The starting design is an antibody Fv modelled against the addiction module toxin RelE from Coriobacteriia, where it sits on a largely helical surface. Structures and outcomes alike are computed, and none has been checked by experiment.

Target: MPSVELRIADEFVEALAEVYSEHVLAGIEMALNSLKLFPESGSPRVRQSLIARYGEGLRQLVVSHFVIVYRYRSNTVDALALVYGPTIV

Starting design: VH: QVQLVQSGAEVKKPGSSVKVSCKASGYTFTYSGMHWVRQAPGQGLEWIGVIYPRDGDTAYNQKFKGRATITADKSTSTAYMELSSLRSEDTAVYYCARNFYIMGVIPWKSNVWGQGTLVTVSS VL: QIQLTQSPSSLSASVGDRVTITCSASSSIDDLYWYQQKPGKAPKAWIYKASRLQSGVPSRFSGSGSGTDYTLTISSLQPEDFATYYCQQYDNDRWTFGGGTKVEIK

Here is the predicted structure of the unmutated complex.
């Protein structure tokens, strides 16, 4: 299968720096790597508040209490945000 | 919160070696790059090198190649910088400094510095 | 390898003055960073990505620039701004620092 490009947005990177659990970080790393092979594996059922903030075409993956918000388009995965699940409205 | 605590001041004779430690807490050690920077009295900041504790990869400023050795112990979340063949010019405060590192990405805001270790080289 | 040249190396100014510090890179860079260091203390991250203030940095500080030429400006110098300011760039693994600018009050 052709390799999918993964791009990680600055907002996502800043959120990663606030994760203090090695187990959770390893899960996030594993999820991001899996998107390079299975970019459509995330749920397209994304809350309207996230669509309003990040635009259309979103997918999400859950890792522990965090949600990876991303977009897959043109053989590219954009990891847009890492959000703590309980704060999503 | 992220803290870097360094070992105490050292007085050394020329020709000897020094090993400075930097113990990390409040973050995941394996997801970091640990840098060493020194500052001679009244002088600017000088980068020595870096270790990535996850895989043990290092990079060094060419000025220190052959004299500086940076290591890490994941079990104690501690990085070390050893400088050999000391000269009076090596008198400086030695700092460790950390960036978060995962999948080749370094968030700039996560840069944290240790308190510094004074190494004095005199005869 | 990128070299960073800071100017001036030191300056004296009065409380309330506008202070400008420059940092020139030997070739175009994407991001420039600033640190503040007070005597006897480790450097503190101050400005990132040329113009973004770290948390807790007073709004009298600003940064600007792109390519090879960057500035740090203090709009109204305060006594607590006495410090040395360093620019920094990050190139793969390597950290490169400017020579520093010492700001003296009075």
């Amino acid at each position: 299968m052709p390799s999918v490009e993964l791009r990680i947005a600055d907002e996502f990177v800043e959120a990663l720096a606030e994760v203090y659990s090695e187990h959770v970080l390893a899960g996030i790393e594993m999820a991001l790597n899996s998107l390079k092979l299975f970019p459509e594996s995330g749920s397209p059922r994304v809350r309207q508040s996230l669509i309003a903030r990040y635009g259309e075409g979103l997918r999400q993956l859950v890792v522990s209490h965090f949600v990876i918000v991303y977009r897959y388009r043109s053989n590219t995965v954009d990891a847009l945000a890492l959000v703590y699940g309980p704060t999503i409205v | 919160q992220v803290q870097l605590v360094q070992s105490g001041a050292e007085v050394k004779k020329p020709g000897s070696s020094v090993k400075v430690s930097c113990k990390a807490s409040g973050y995941t050690f394996t997801y970091s790059g640990m840098h060493w920077v020194r500052q001679a009295p009244g002088q600017g900041l000088e980068w020595i090198g870096v270790i990535y504790p996850r895989d043990g990869d290092t990079a060094y400023n060419q000025k220190f190649k052959g004299r500086a050795t940076i290591t890490a112990d994941k079990s104690t979340s501690t990085a070390y910088m050893e400088l050999s063949s000391l000269r009076s010019e090596d008198t400086a405060v030695y700092y460790c400094a950390r960036n978060f590192y995962i999948m080749g990405v370094i968030p700039w805001k996560s840069n944290v510095w240790g308190q510094g270790t004074l190494v004095t080289v005199s005869s | 390898q990128i070299q960073l040249t800071q100017s001036p190396s030191s300056l004296s100014a009065s409380v309330g003055d506008r202070v400008t510090i420059t940092c020139s890179a030997s070739s175009s860079i994407d991001d420039l960073y600033w640190y503040q260091q007070k005597p006897g203390k480790a450097p503190k991250a101050w400005i990132y990505k040329a113009s973004r203030l770290q948390s807790g940095v007073p709004s009298r500080f600003s940064g600007s620039g792109s390519g090879t030429d960057y500035t740090l400006t203090i709009s109204s110098l305060q006594p607590e701004d006495f410090a040395t300011y360093y620019c920094q760039q990050y190139d793969n693994d390597r950290w490169t620092f400017g020579g520093g600018t010492k700001v003296e009050i009075k």

Numbering is sequential along each chain. In CDR-H3, VH F100, I102, M103, V105 and P107 cover a patch formed by target V13, L16, A17, L25, E29 and L32. In CDR-H1, VH T28, T30 and Y31 meet target E22, L25 and E29. Salt bridges join VH R54 to target E29 and VL K49 to target D10. Each mutant is made from and compared with the reference, the best design so far.

What does VH M103A do, shortening a CDR-H3 methionine that rests against target E29 and L32?

Result: The mutant is predicted to bind worse, and M103 stays. Its placement on the target is uncertain, so no new contacts can be described. Alanine probably cannot reach the surface that the long, flexible methionine covers.

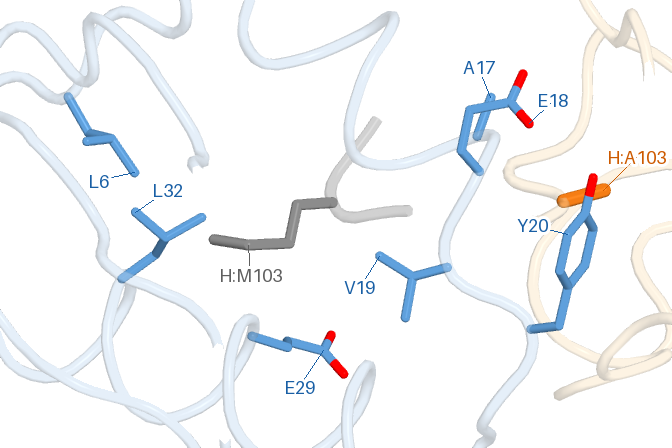
VH M103A laid onto the reference pose, with the old side chain gray, the new one orange and target residues, including E29 and L32, blue. Throughout, dashed lines are the polar contacts of just the one model drawn; the text follows the consensus of the predictions, so the two can differ.

VH F100 lays its ring against target L16, A17 and L25. How does F100M fare?

Result: Computed binding goes down, and the reference is unchanged. No reliable binding position emerges for the mutant. Methionine is also hydrophobic, so the loss suggests that this patch prefers the broad, rigid shape of a ring.

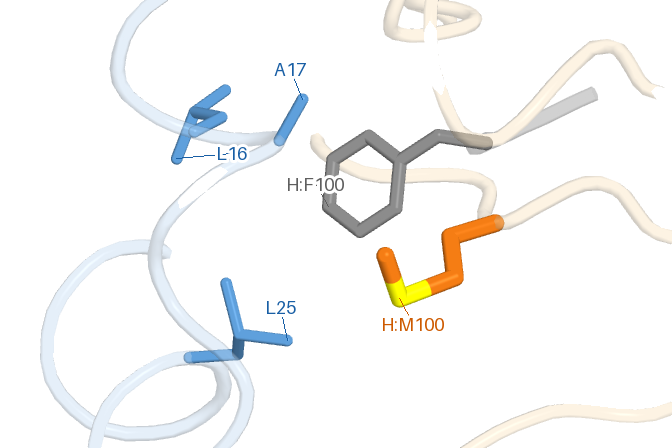
VH F100M beside target L16, A17 and L25.

VH I102, in the same loop, touches target E29. What follows from I102F?

Result: The mutant is predicted to bind far better and becomes the reference. The phenylalanine still touches target E29 and also reaches L16, L25, I28 and L32, while VH W108 gains contact with target E14. The larger side chain probably fills a hydrophobic hollow between helices that isoleucine leaves open.

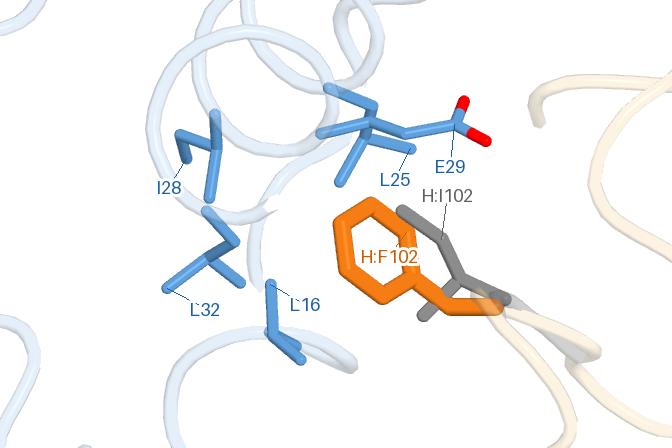
VH I102F among target L16, L25, I28, E29 and L32.

VH Y31 now lies against target L25 and hydrogen-bonds to target E29 and the backbone of A26. What is the effect of Y31H?

Result: Computed binding goes down sharply, so tyrosine stays. Histidine keeps the contact with target L25 and the bond to E29 but loses the bond to A26. Its smaller ring may be a poorer fit, even with a hydrogen bond in place.

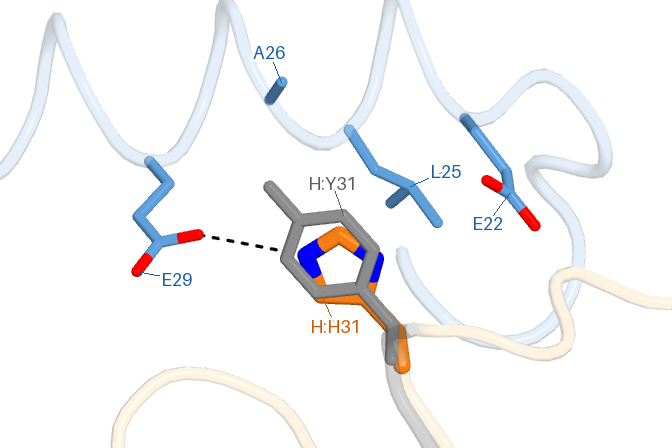
VH Y31H with target E22, L25, A26 and E29.

VH G33, in CDR-H1, has no consistent contact with the target. What happens with G33S?

Result: The replacement is predicted to boost binding and is carried forward. Serine has no lasting target contact either. Elsewhere, VH T28 gains a hydrogen bond to the backbone of target Y20, and VH W108 loses contact with target E14. The benefit is probably indirect: serine allows fewer backbone shapes than glycine and may steady the loop.

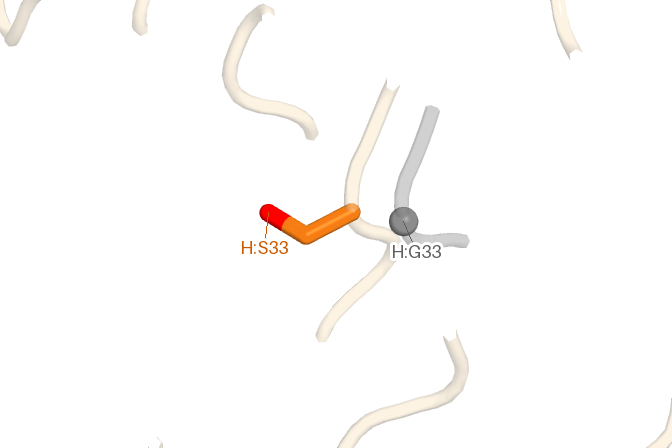
VH G33S, with no target residue near enough to be drawn.

The framework residue VL Y48 only grazes target E14. How does Y48N compare?

Result: Computed binding is about the same, and the reference keeps Y48. Asparagine makes no persistent contact with the target, which suggests that the tyrosine's glancing touch contributes little.

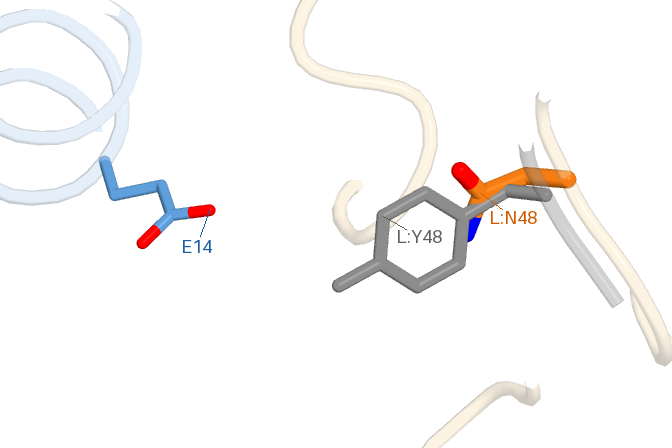
VL Y48N near target E14.

What comes of VH F102H, which puts a polar ring where phenylalanine meets target L16, L25, I28, E29 and L32?

Result: The mutant is predicted to bind far worse and is set aside. How it would sit on the target is unclear. A likely reason is that histidine is smaller, and its ring nitrogens would give up water for mostly hydrocarbon neighbours that cannot hydrogen-bond to them.

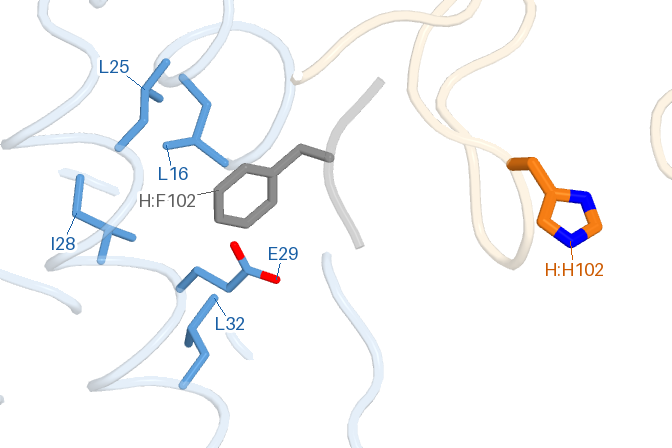
VH F102H laid onto the reference pose, with target L16, L25, I28, E29 and L32.

VH P107, further along CDR-H3, rests on target V13. What does P107D change?

Result: Computed binding goes up, and this mutant becomes the reference. Aspartate touches target V13 and E14, and VH F102 gains contact with target I8. The new negative charge lies close to that of target E14, which would normally be unfavorable, so charge pairing does not explain the gain. Removing proline's backbone constraint may let the loop settle more closely.

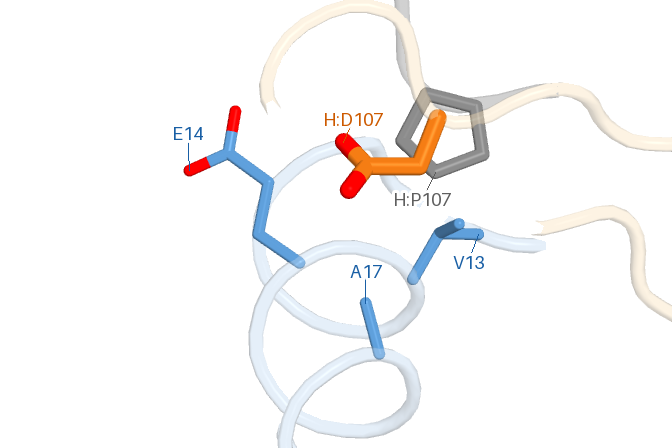
VH P107D beside target V13, E14 and A17.

VH R54, in CDR-H2, forms a salt bridge with target E29. What is the outcome of R54K?

Result: Predicted binding is essentially unchanged, and arginine stays. Lysine makes the same salt bridge, so either positive side chain appears to serve. Contacts of VH D107 with target V13 and of VH K109 with target E14 drop away without evident cost.

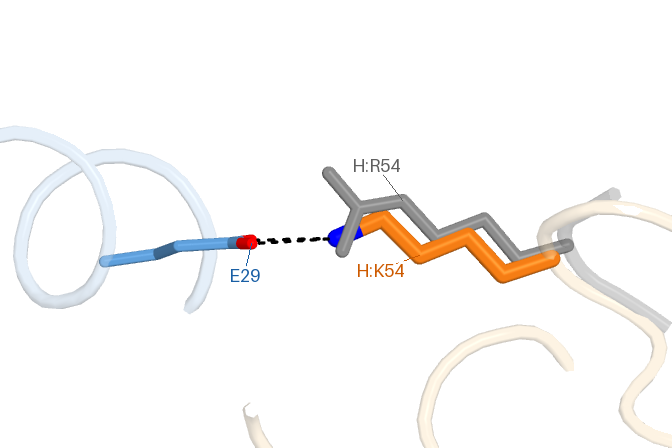
VH R54K with target E29.

In the current reference, VH Y31 touches target L25 and hydrogen-bonds to target E29. How does Y31Q do?

Result: The replacement is predicted to diminish binding greatly and is not kept. Glutamine still meets target L25 but forms no bond to E29, and VH D107 loses contact with target V13. Although glutamine can donate hydrogen bonds, its flexible chain probably positions the donor less well than a ring does.

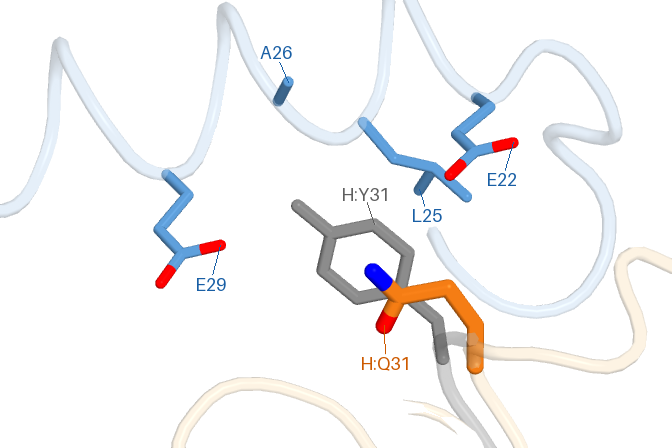
VH Y31Q alongside target E22, L25, A26 and E29.

What about VH Y31V, which puts a branched hydrophobic side chain in place of that tyrosine by target L25 and E29?

Result: This mutant is predicted to bind far worse, and the reference stands. Valine touches target L25 but cannot hydrogen-bond to E29. Contacts also change in CDR-H3: VH F100 loses target V13 and L25, and VH F102 loses target I8, while VH D107 gains target A17. The tyrosine may therefore help seat the neighbouring loop.

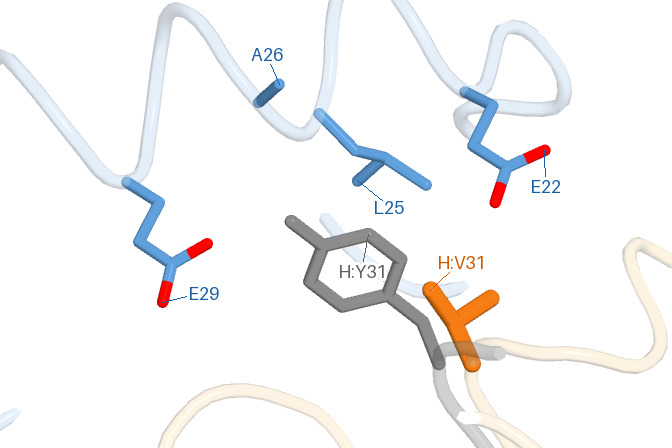
VH Y31V near target E22, L25, A26 and E29.

With VH D107 present, VH F102 contacts target I8, L16, I28, E29 and L32. What does F102H do in this setting?

Result: Computed binding again goes down steeply, and phenylalanine is retained. Once more the mutant cannot be placed with confidence. Seeing the loss in both backgrounds supports the inference that this hollow needs a large nonpolar ring.

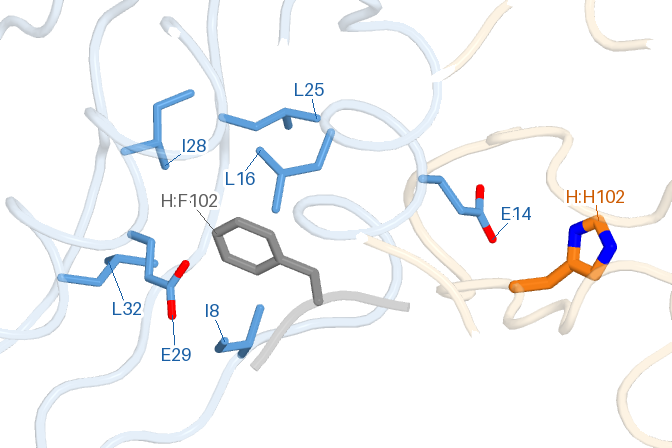
VH F102H laid onto the reference pose, with target residues including I8, L16, I28, E29 and L32.

VH V105 lies against target I8 and V13. What happens when V105F enlarges it?

Result: Computed binding holds about level, so valine stays. Phenylalanine touches the same target residues. VH D107 trades target V13 for A17, VH M103 loses target I8, and VH K109 loses target E14. There seems to be room for the ring, but little extra for it to gain.

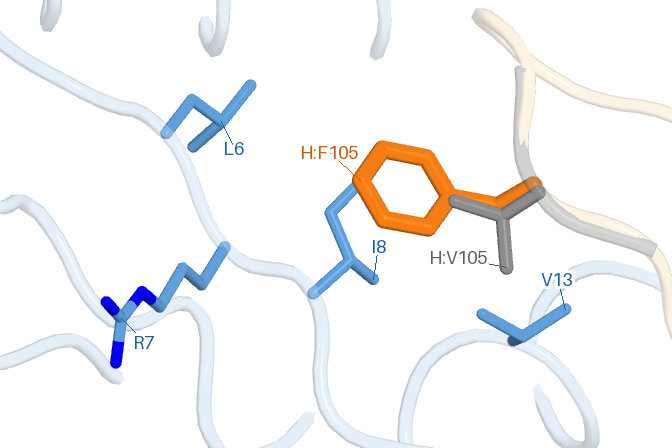
VH V105F with target L6, R7, I8 and V13.

How does VH Y31D fare, placing an acid where tyrosine meets target L25 and bonds to target E29?

Result: It is predicted to bind far worse and is dropped. Aspartate only brushes target L25 and has no bond to E29. VH T28 loses its bond to the target Y20 backbone and its contact with L25, and VH T30 loses its bond to target E22. Repulsion from target E22 and E29 may add to the cost of losing the ring.

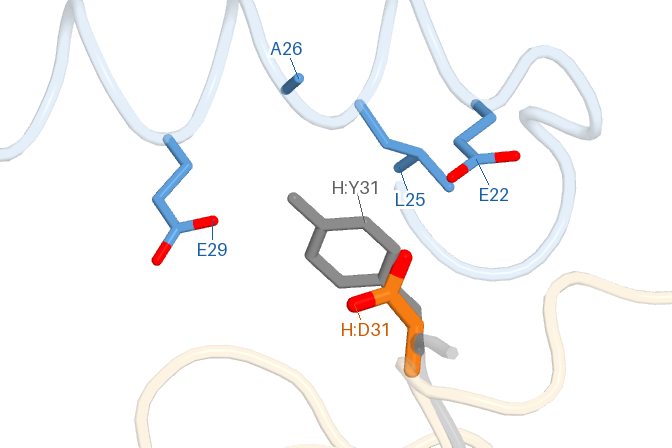
VH Y31D beside target E22, L25, A26 and E29.

VH D107 touches target V13 and E14, close to the latter's like charge. What is the effect of D107S?

Result: Predicted binding is about the same, and the reference keeps D107. Serine removes the like-charge pairing and hydrogen-bonds to target E14, but no longer rests on V13. The tie fits the idea that the earlier gain comes from exchanging proline for a small polar residue, with no need for a charge.

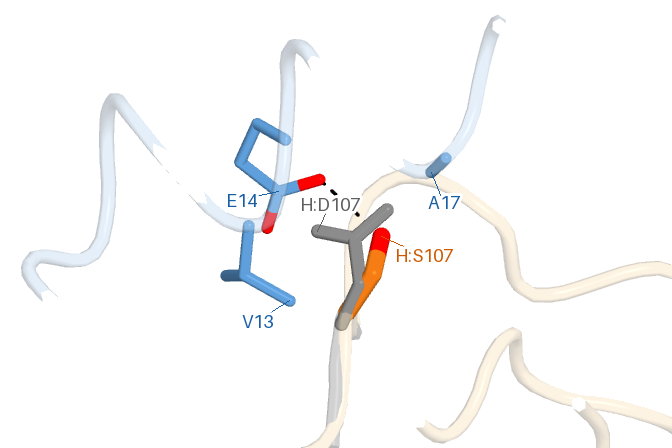
VH D107S with target V13, E14 and A17.

The best design of the series carries VH G33S, I102F and P107D. It is predicted to bind far better than the starting design, and its interface is modelled with confidence.

Final design: VH: QVQLVQSGAEVKKPGSSVKVSCKASGYTFTYSSMHWVRQAPGQGLEWIGVIYPRDGDTAYNQKFKGRATITADKSTSTAYMELSSLRSEDTAVYYCARNFYFMGVIDWKSNVWGQGTLVTVSS VL: QIQLTQSPSSLSASVGDRVTITCSASSSIDDLYWYQQKPGKAPKAWIYKASRLQSGVPSRFSGSGSGTDYTLTISSLQPEDFATYYCQQYDNDRWTFGGGTKVEIK

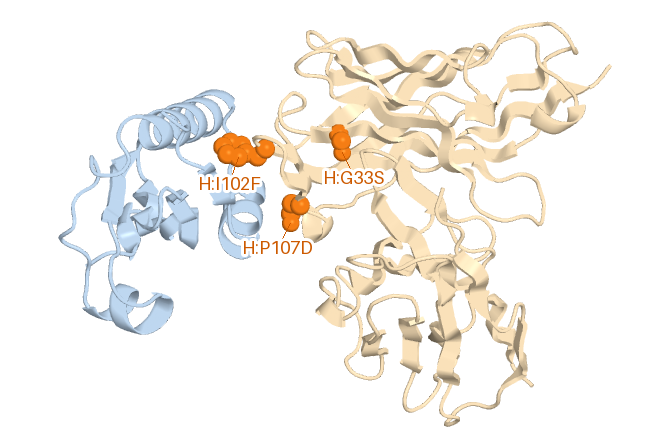
The whole final complex, with the target pale blue, the binder pale orange and the side chains of VH S33, F102 and D107 as orange spheres.

The predictions favor a binder that covers this target's hydrophobic patch with CDR-H3 and offers polar partners to the surrounding acids. VH 102 does best with phenylalanine, which reaches target I8, L16, I28 and L32, supported by an aromatic ring at VH 100 and a long nonpolar side chain at VH 103. VH 31 favors tyrosine, which combines a broad ring against target L25 with a hydrogen bond to E29. In the final model, VH R54 pairs with target E29, where lysine does about as well, and VL K49 and R52 pair with target D10, though neither is varied here.

The predictions also favor serine over glycine at VH 33 and a small polar residue over proline at VH 107, while VH 105 and VL 48 tolerate the replacements tried. They argue against isoleucine or histidine at VH 102, methionine at VH 100, alanine at VH 103, and any of the smaller side chains tried at VH 31, whether polar, hydrophobic or acidic.